The target is a type IV toxin-antitoxin system AbiEi family antitoxin from Cellulomonadaceae.

Target sequence: MVHRLAHGIYCAVPVEHTGGSWRPTLEAATAAVATVLYGDRVPVLTGLTAARMHRALPRAIGVGYVAVPTQRRPLRLADRDGEVRFVTRAVANLDAVAMATELGQALVTTPEQTVLDLARADPRAEDLDAQEAIDALWPECDPGVLEEIAGRQRMRTTYERVAENR

Starting nanobody (VHH), numbered sequentially along the chain: QVQLVESGGGLVQPGGSLRLSCAASGFTFSDSIMSWVRQAPGEGFEWVSSINPGGTVEDGDSAKGRFTTSRDDAKNTLYLQMSNLQPEDTGVYYCATQVNLGGTRLFSSWGQGTQVTVSS

Here is the predicted structure of the unmutated complex.
């Protein structure tokens, strides 16, 4: 059977879920929508969506964040009250790993890349979800990897700020 | 600007045959995975078959042994040859472009469909 994710975008229903009401996780739906629009192995789940993939955010936020090479307006999902937001990035430069979703493997920013991205997007530390995610991810981060990313991606000031509470 | 136009549907008796066509434009057809999907009256969409750029075909359960999917890249056209049609094959048949996420088929860009009716 086939399930509608968004206007004009559908996925095959996994065999283990046929015969019932099913929808993918928001993170899987985000990966699938972006893959249709940009091709396989191009999109990278990022921000709070990556934090959720790493189990670093307990609250649902209704938005799937994905890094992509070219700008696109947010896309509303058809199976829930939520949307996909596309963050324009040089995706080949992101520190990312493949992680399983119920719709297949998706690229996801590593804990280190995710911390730096969240911290840069919240320079005044006012986004409670971002700060909780950073705190939860921090024990998983390798300081050498954080330093390498921050130098390579010109995020050294961001790294110094987030690290000073360690 | 992607356009997909299905044709070849109609009314047939049980055991009959039909050949569906899908004319494609607005994208590089020869690089695309193409799919047939159908919807029976009052039901959801069912994947029928897919054909890769190299011509390799994957059939859903409904297509195995009865339907043959092919493509003509020179004509930007996808085909579905259906044989031994039964009343449960009645529905609207759509062609779609396909992208995979791992092993999961994702369907985008759809035609308006062509009606196939197998009368009892």
């Amino acid at each position: 059977m086939v399930h509608r994710l968004a206007h004009g975008i559908y996925c095959a229903v996994p065999v283990e879920h046929t015969g019932g009401s099913w929808r993918p996780t928001l993170e899987a739906a985000t990966a699938a929508v972006a893959t249709v629009l940009y091709g396989d192995r191009v999109p990278v789940l990022t921000g709070l969506t990556a934090a959720r993939m790493h189990r670093a955010l307990p609250r649902a936020i209704g938005v799937g964040y994905v890094a992509v090479p070219t700008q696109r307006r947010p896309l509303r999902l058809a199976d829930r009250d939520g949307e996909v937001r596309f963050v324009t990035r040089a995706v080949a430069n992101l520190d990312a790993v493949a992680m399983a979703t119920e719709l297949g493997q998706a690229l996801v920013t590593t804990p280190e890349q995710t911390v730096l991205d969240l911290a840069r997007a919240d320079p005044r530390a006012e986004d409670l979800d971002a700060q909780e995610a950073i705190d939860a991810l921090w024990p998983e981060c390798d300081p050498g990897v954080l330093e390498e990313i921050a130098g390579r991606q010109r995020m050294r000031t961001t790294y110094e700020r987030v690290a000073e509470n360690r | 600007q992607v356009q997909l136009v299905e044709s070849g549907g109609g009314l047939v008796q049980p055991g009959g045959s039909l050949r569906l066509s899908c004319a494609a434009s607005g994208f590089t057809f020869s690089d695309s995975i193409m799919s047939w999907v159908r919807q029976a009256p009052g039901e959801g969409f069912e994947w029928v078959s897919s054909i890769n750029p190299g011509g390799t075909v994957e059939d859903g359960d409904s297509a195995k042994g009865r339907f043959t999917t092919s493509r003509d890249d020179a004509k930007n056209t996808l085909y579905l040859q259906m044989s031994n049609l039964q009343p449960e094959d009645t529905g609207v048949y759509y062609c779609a472009t396909q992208v995979n996420l791992g092993g999961t088929r994702l369907f985008s860009s759809w035609g308006q469909g062509t009606q196939v009716t197998v009368s009892s």

All structures and binding effects are computational predictions, with no experimental measurement behind them.

## Design 1: R105V

Consider R105V in the binder's CDR3, which is predicted to worsen binding greatly relative to the starting design, the initial baseline. Arginine and valine both form a backbone-to-backbone hydrogen bond with target A12. Elsewhere, binder S109 gains a backbone hydrogen bond with target G8, and binder L101 loses contact with target G104. These small shifts do not readily explain so large a loss.

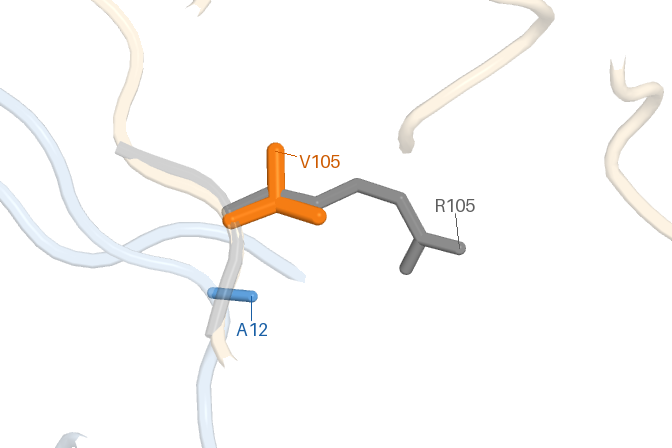
R105V beside target A12, with the old side chain in gray, the new one in orange and the target in blue. Each close-up shows one of several predicted models, with close polar atoms joined by dashes; only those that persist from model to model count as bonds in the text.

## Design 2: L101A

Versus the baseline, the CDR3 variant L101A is predicted to be a much weaker binder. Leucine lies against target A31, A32 and T35 on a helix and L103 and G104 nearby, whereas alanine reaches only T35. A lone methyl group probably leaves most of this largely nonpolar pocket empty.

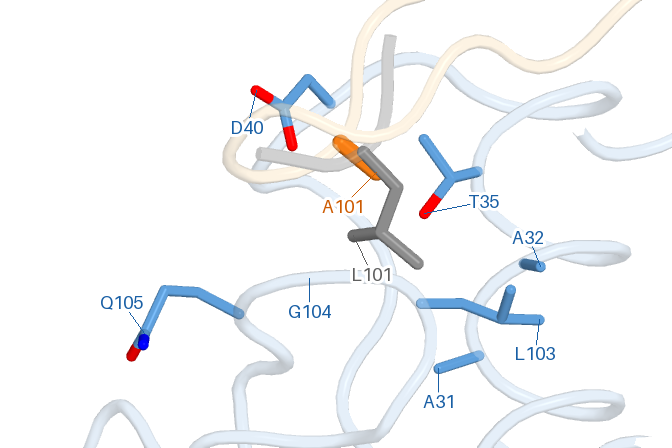
L101A among target A31, A32, T35, L103 and G104.

## Design 3: L106M

For the L106M variant, also in CDR3, the computed affinity declines. Leucine sits between target C11 on a strand and A32, T35 and V36 on the helix. Methionine keeps all but the T35 contact. Although still hydrophobic, its flexible, unbranched chain may fit this space less snugly.

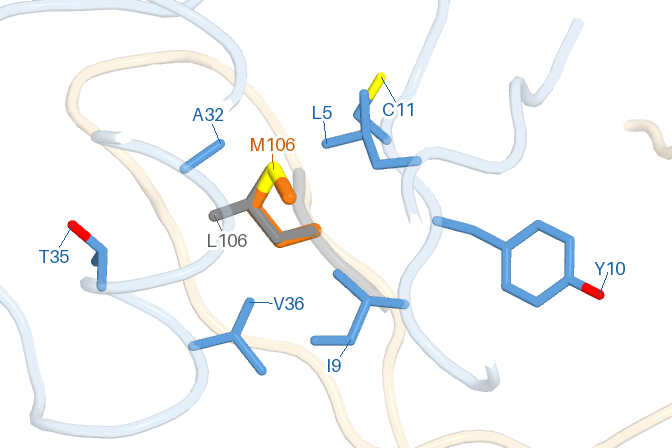
L106M with target C11, A32, T35 and V36.

## Design 4: S108L

The CDR3 edit S108L is expected to worsen binding sharply. Serine only grazes target G8 and V36, and with leucine the complex cannot be modelled reliably, so its contacts are unknown. One possibility is that this edge of the interface lacks room for a larger side chain.

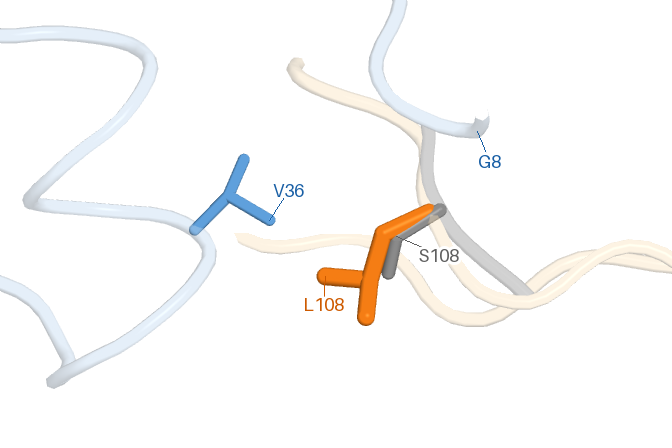
S108L near target G8 and V36.

## Design 5: L101F

Versus the baseline, the L101F variant is predicted to be the stronger binder. Phenylalanine retains leucine's contacts with target A31, A32, T35, L103 and G104 and extends to Q105 and A106. The larger nonpolar ring appears to fill the pocket more completely, consistent with the cost of trimming it to alanine. L101F is carried forward into the baseline.

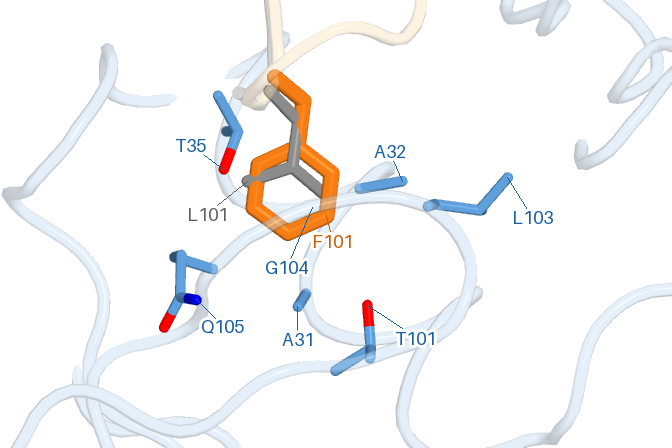
L101F among target A31, A32, T35, L103, G104 and Q105.

## Design 6: V57I

For the V57I variant, the modelled affinity holds about steady. Neither valine nor isoleucine at this CDR2 position makes lasting contact with the target, so the added carbon presumably has nothing to engage. The baseline keeps V57.

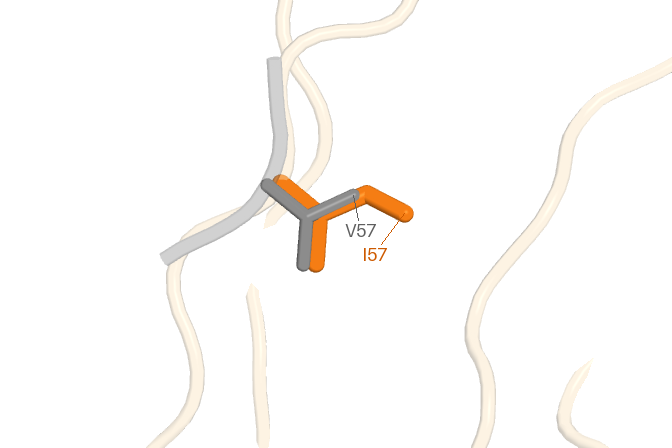
V57I, with no target residue close enough to be drawn.

## Design 7: R105G

Consider R105G, which greatly weakens predicted binding. The main-chain hydrogen bond with target A12 survives removal of the side chain, so the contacts do not account for the result. Glycine may loosen CDR3, but flexibility alone would not explain why valine also fares poorly here.

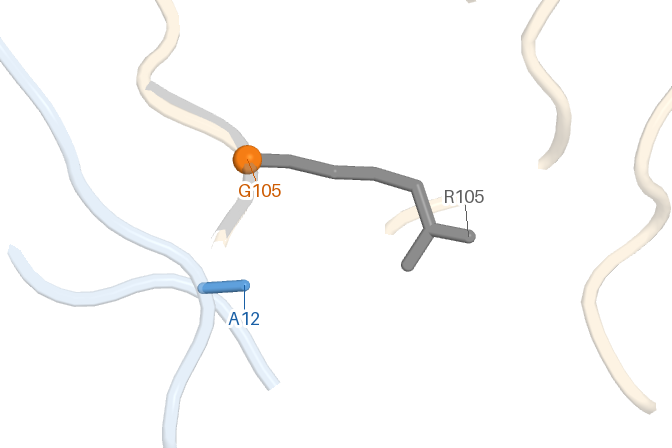
R105G beside target A12.

## Design 8: L106D

Against the baseline, the L106D variant is expected to bind far more weakly. Leucine contacts target C11, A32, T35 and V36, while the aspartate variant has no dependable placement on the target. Burying a carboxylate among these uncharged residues would probably cost it its water without supplying a compensating partner.

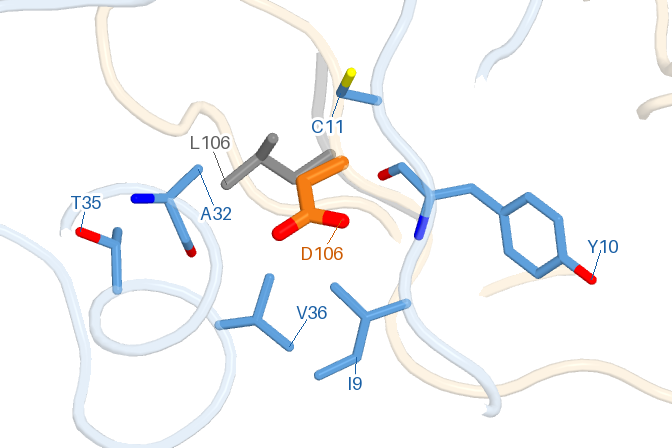
L106D laid onto the earlier design's pose, with target C11, A32, T35 and V36.

## Design 9: F101Y

For the F101Y variant, the predicted affinity declines. Tyrosine keeps most of phenylalanine's contacts and adds a hydrogen bond to the backbone of target Q105, but no longer touches target A106. Binder L106 also loses contact with target T35. The new bond apparently does not repay the cost of fitting a hydroxyl into a mostly nonpolar pocket.

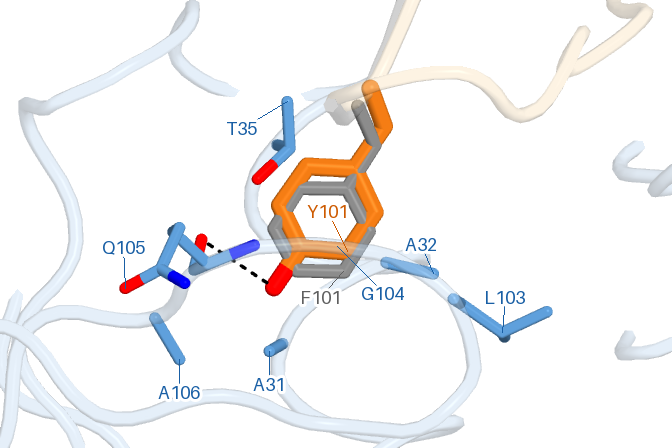
F101Y among target A31, A32, T35, L103, Q105 and A106.

## Design 10: T104R

The CDR3 edit T104R is predicted to worsen binding severely. Threonine rests against target L103 and hydrogen-bonds to its backbone. The arginine variant's position on the target is too uncertain to assign contacts, but a long, charged side chain seems unlikely to reproduce that short-range arrangement.

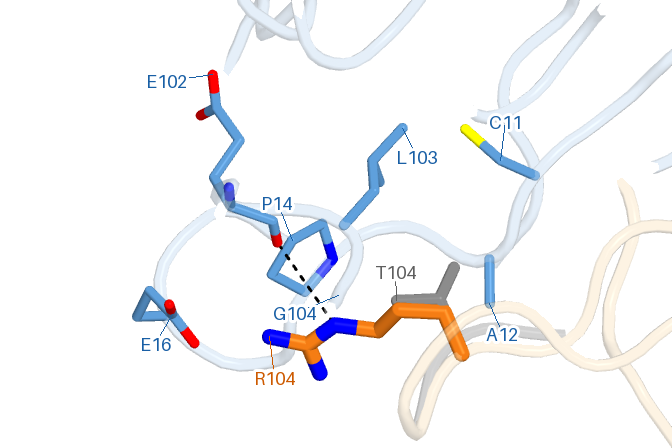
T104R near target A12, P14, E16, E102 and L103.

## Design 11: F101V

Versus the baseline, the F101V variant is computed to be a far weaker binder. Phenylalanine spans the pocket from the target helix to Q105 and A106, whereas valine yields no trustworthy model of the complex. Taken with the alanine result, this suggests that a hydrophobic residue here also needs sufficient reach.

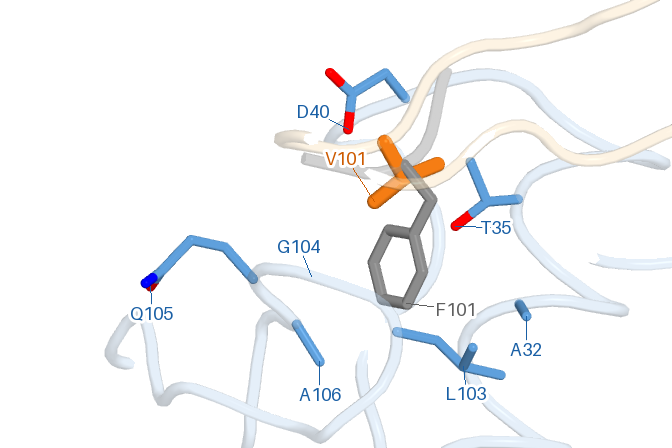
F101V with target A32, T35, L103, Q105 and A106.

## Design 12: R105L

For the R105L variant, the modelled affinity falls. The backbone hydrogen bond with target A12 again persists, but binder F101 loses contact with target A106, as does binder L106 with target T35. Arginine may support the loop's conformation indirectly, although its own contacts do not reveal why it is preferred.

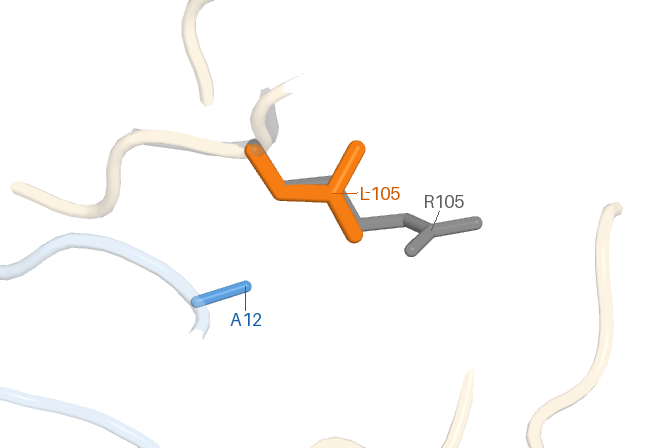
R105L beside target A12.

## Design 13: L106F

Consider L106F, which is expected to weaken binding greatly. The ring keeps leucine's contacts with target C11, A32 and V36 and exchanges T35 for L103. Binder V99 gains contact with target V36, but binder F101 loses target A106, and binder T104 loses its hydrogen bond to target L103. The extra bulk seems to displace neighboring parts of CDR3.

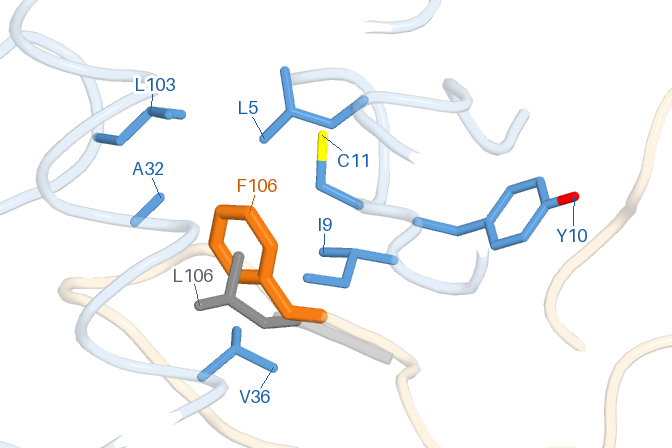
L106F among target C11, A32, V36 and L103.

## Design 14: V99T

Versus the baseline, the CDR3 variant V99T is predicted to bind more strongly. Valine only brushes target T35 in the baseline, whereas threonine settles against it, and binder L106 gives up its own contact with that residue. A hydroxyl on a side chain of similar size may suit this partly polar spot, though no new hydrogen bond appears. V99T joins L101F in the baseline.

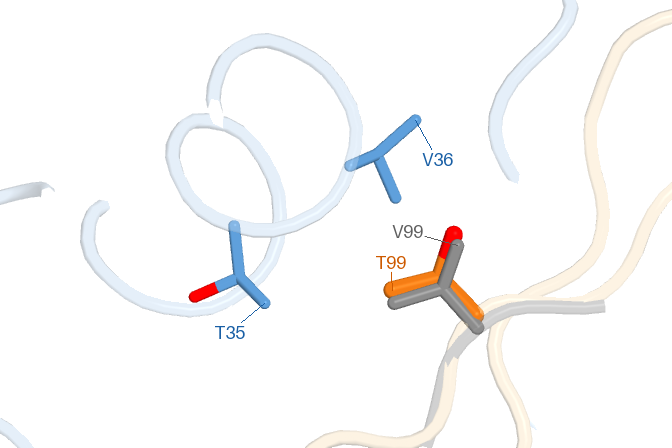
V99T beside target T35 and V36.

## Design 15: T104M

For the T104M variant, the computed affinity drops steeply. Methionine still touches target L103 and also reaches A12 and P14, but the hydrogen bond to the L103 backbone is gone. Binder framework residue F45 loses contact with target Y10 as well. As with arginine, a longer side chain appears to be a poor substitute for threonine's compact polar one.

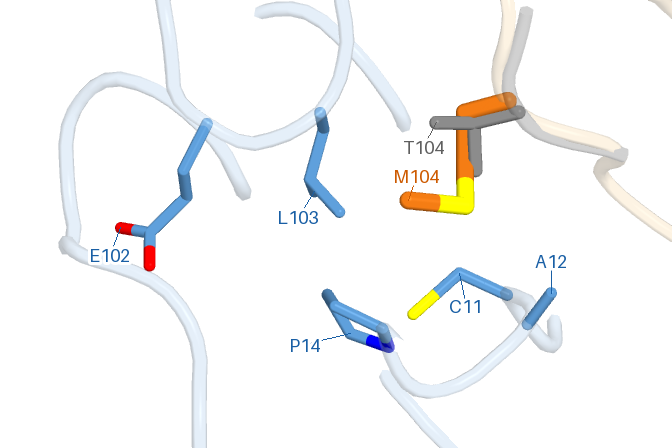
T104M with target A12, P14 and L103.

## Design 16: L106N

Consider L106N, which greatly worsens predicted binding. In the current baseline, leucine lies against target C11, A32 and V36, while the asparagine variant has no reliably defined binding mode. Asparagine is neutral and near leucine in size, so polarity, even without aspartate's charge, is probably enough to disrupt this site.

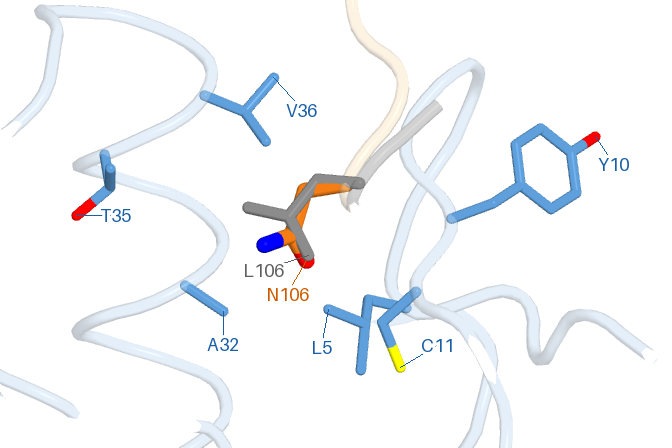
L106N with target C11, A32, T35 and V36.

## Design 17: F101S

Against the baseline, the F101S variant is expected to be a much weaker binder. Serine hydrogen-bonds to the backbone of target Q105 but forfeits all of the ring's packing, while binder L106 regains contact with target T35. As with tyrosine, a bond to Q105 appears to be worth less than a close nonpolar fit.

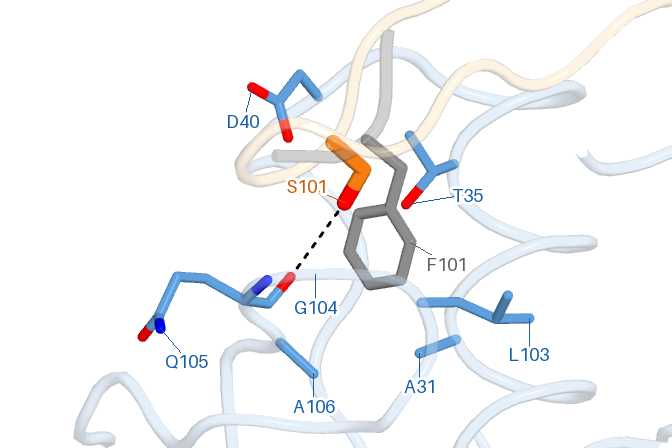
F101S among target A31, T35, L103, G104, Q105 and A106.

## Final design and target preferences

The best design carries V99T and L101F and is predicted to bind far more strongly than the starting nanobody, with a confidently modelled interface.

Final sequence: QVQLVESGGGLVQPGGSLRLSCAASGFTFSDSIMSWVRQAPGEGFEWVSSINPGGTVEDGDSAKGRFTTSRDDAKNTLYLQMSNLQPEDTGVYYCATQTNFGGTRLFSSWGQGTQVTVSS

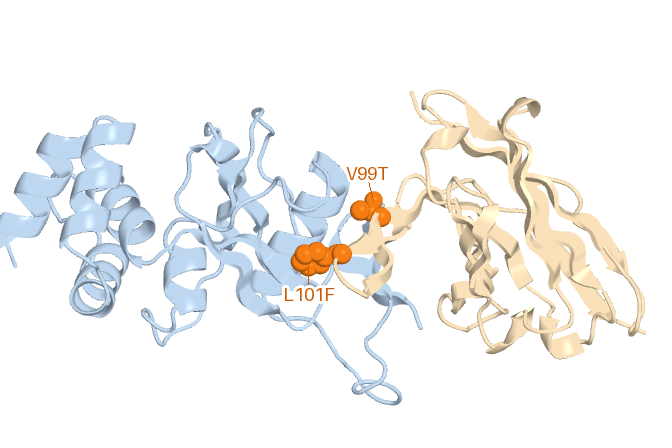
The whole final complex, with the target in pale blue, the binder in pale orange and the V99T and L101F side chains as orange spheres.

The predictions favor an interface carried by CDR3. Binder R105 and F107 pair through their backbones with target A12 and Y10, respectively, and framework F45 does the same with target V2. The aromatic side chains of binder F45, F107 and W110 gather around target Y10, although no edit tests them.

The favored side chains are specific to each binder position. Position 101 does best with a large nonpolar ring, phenylalanine, bridging the target helix and the target's L103 to A106 segment. Position 106 prefers leucine against target C11, A32 and V36. Threonine is favored at 104, where it hydrogen-bonds to the backbone of target L103, and at 99, where it meets target T35. Arginine is the best residue tried at 105, for reasons the contacts leave open.

The predictions argue against small or hydroxyl-bearing residues at 101, against polar, charged, aromatic or more flexible replacements at 106, against long side chains at 104, and against leucine at 108. Added contacts or hydrogen bonds are not favored when they come at the expense of the existing fit at 101, 104 or 106.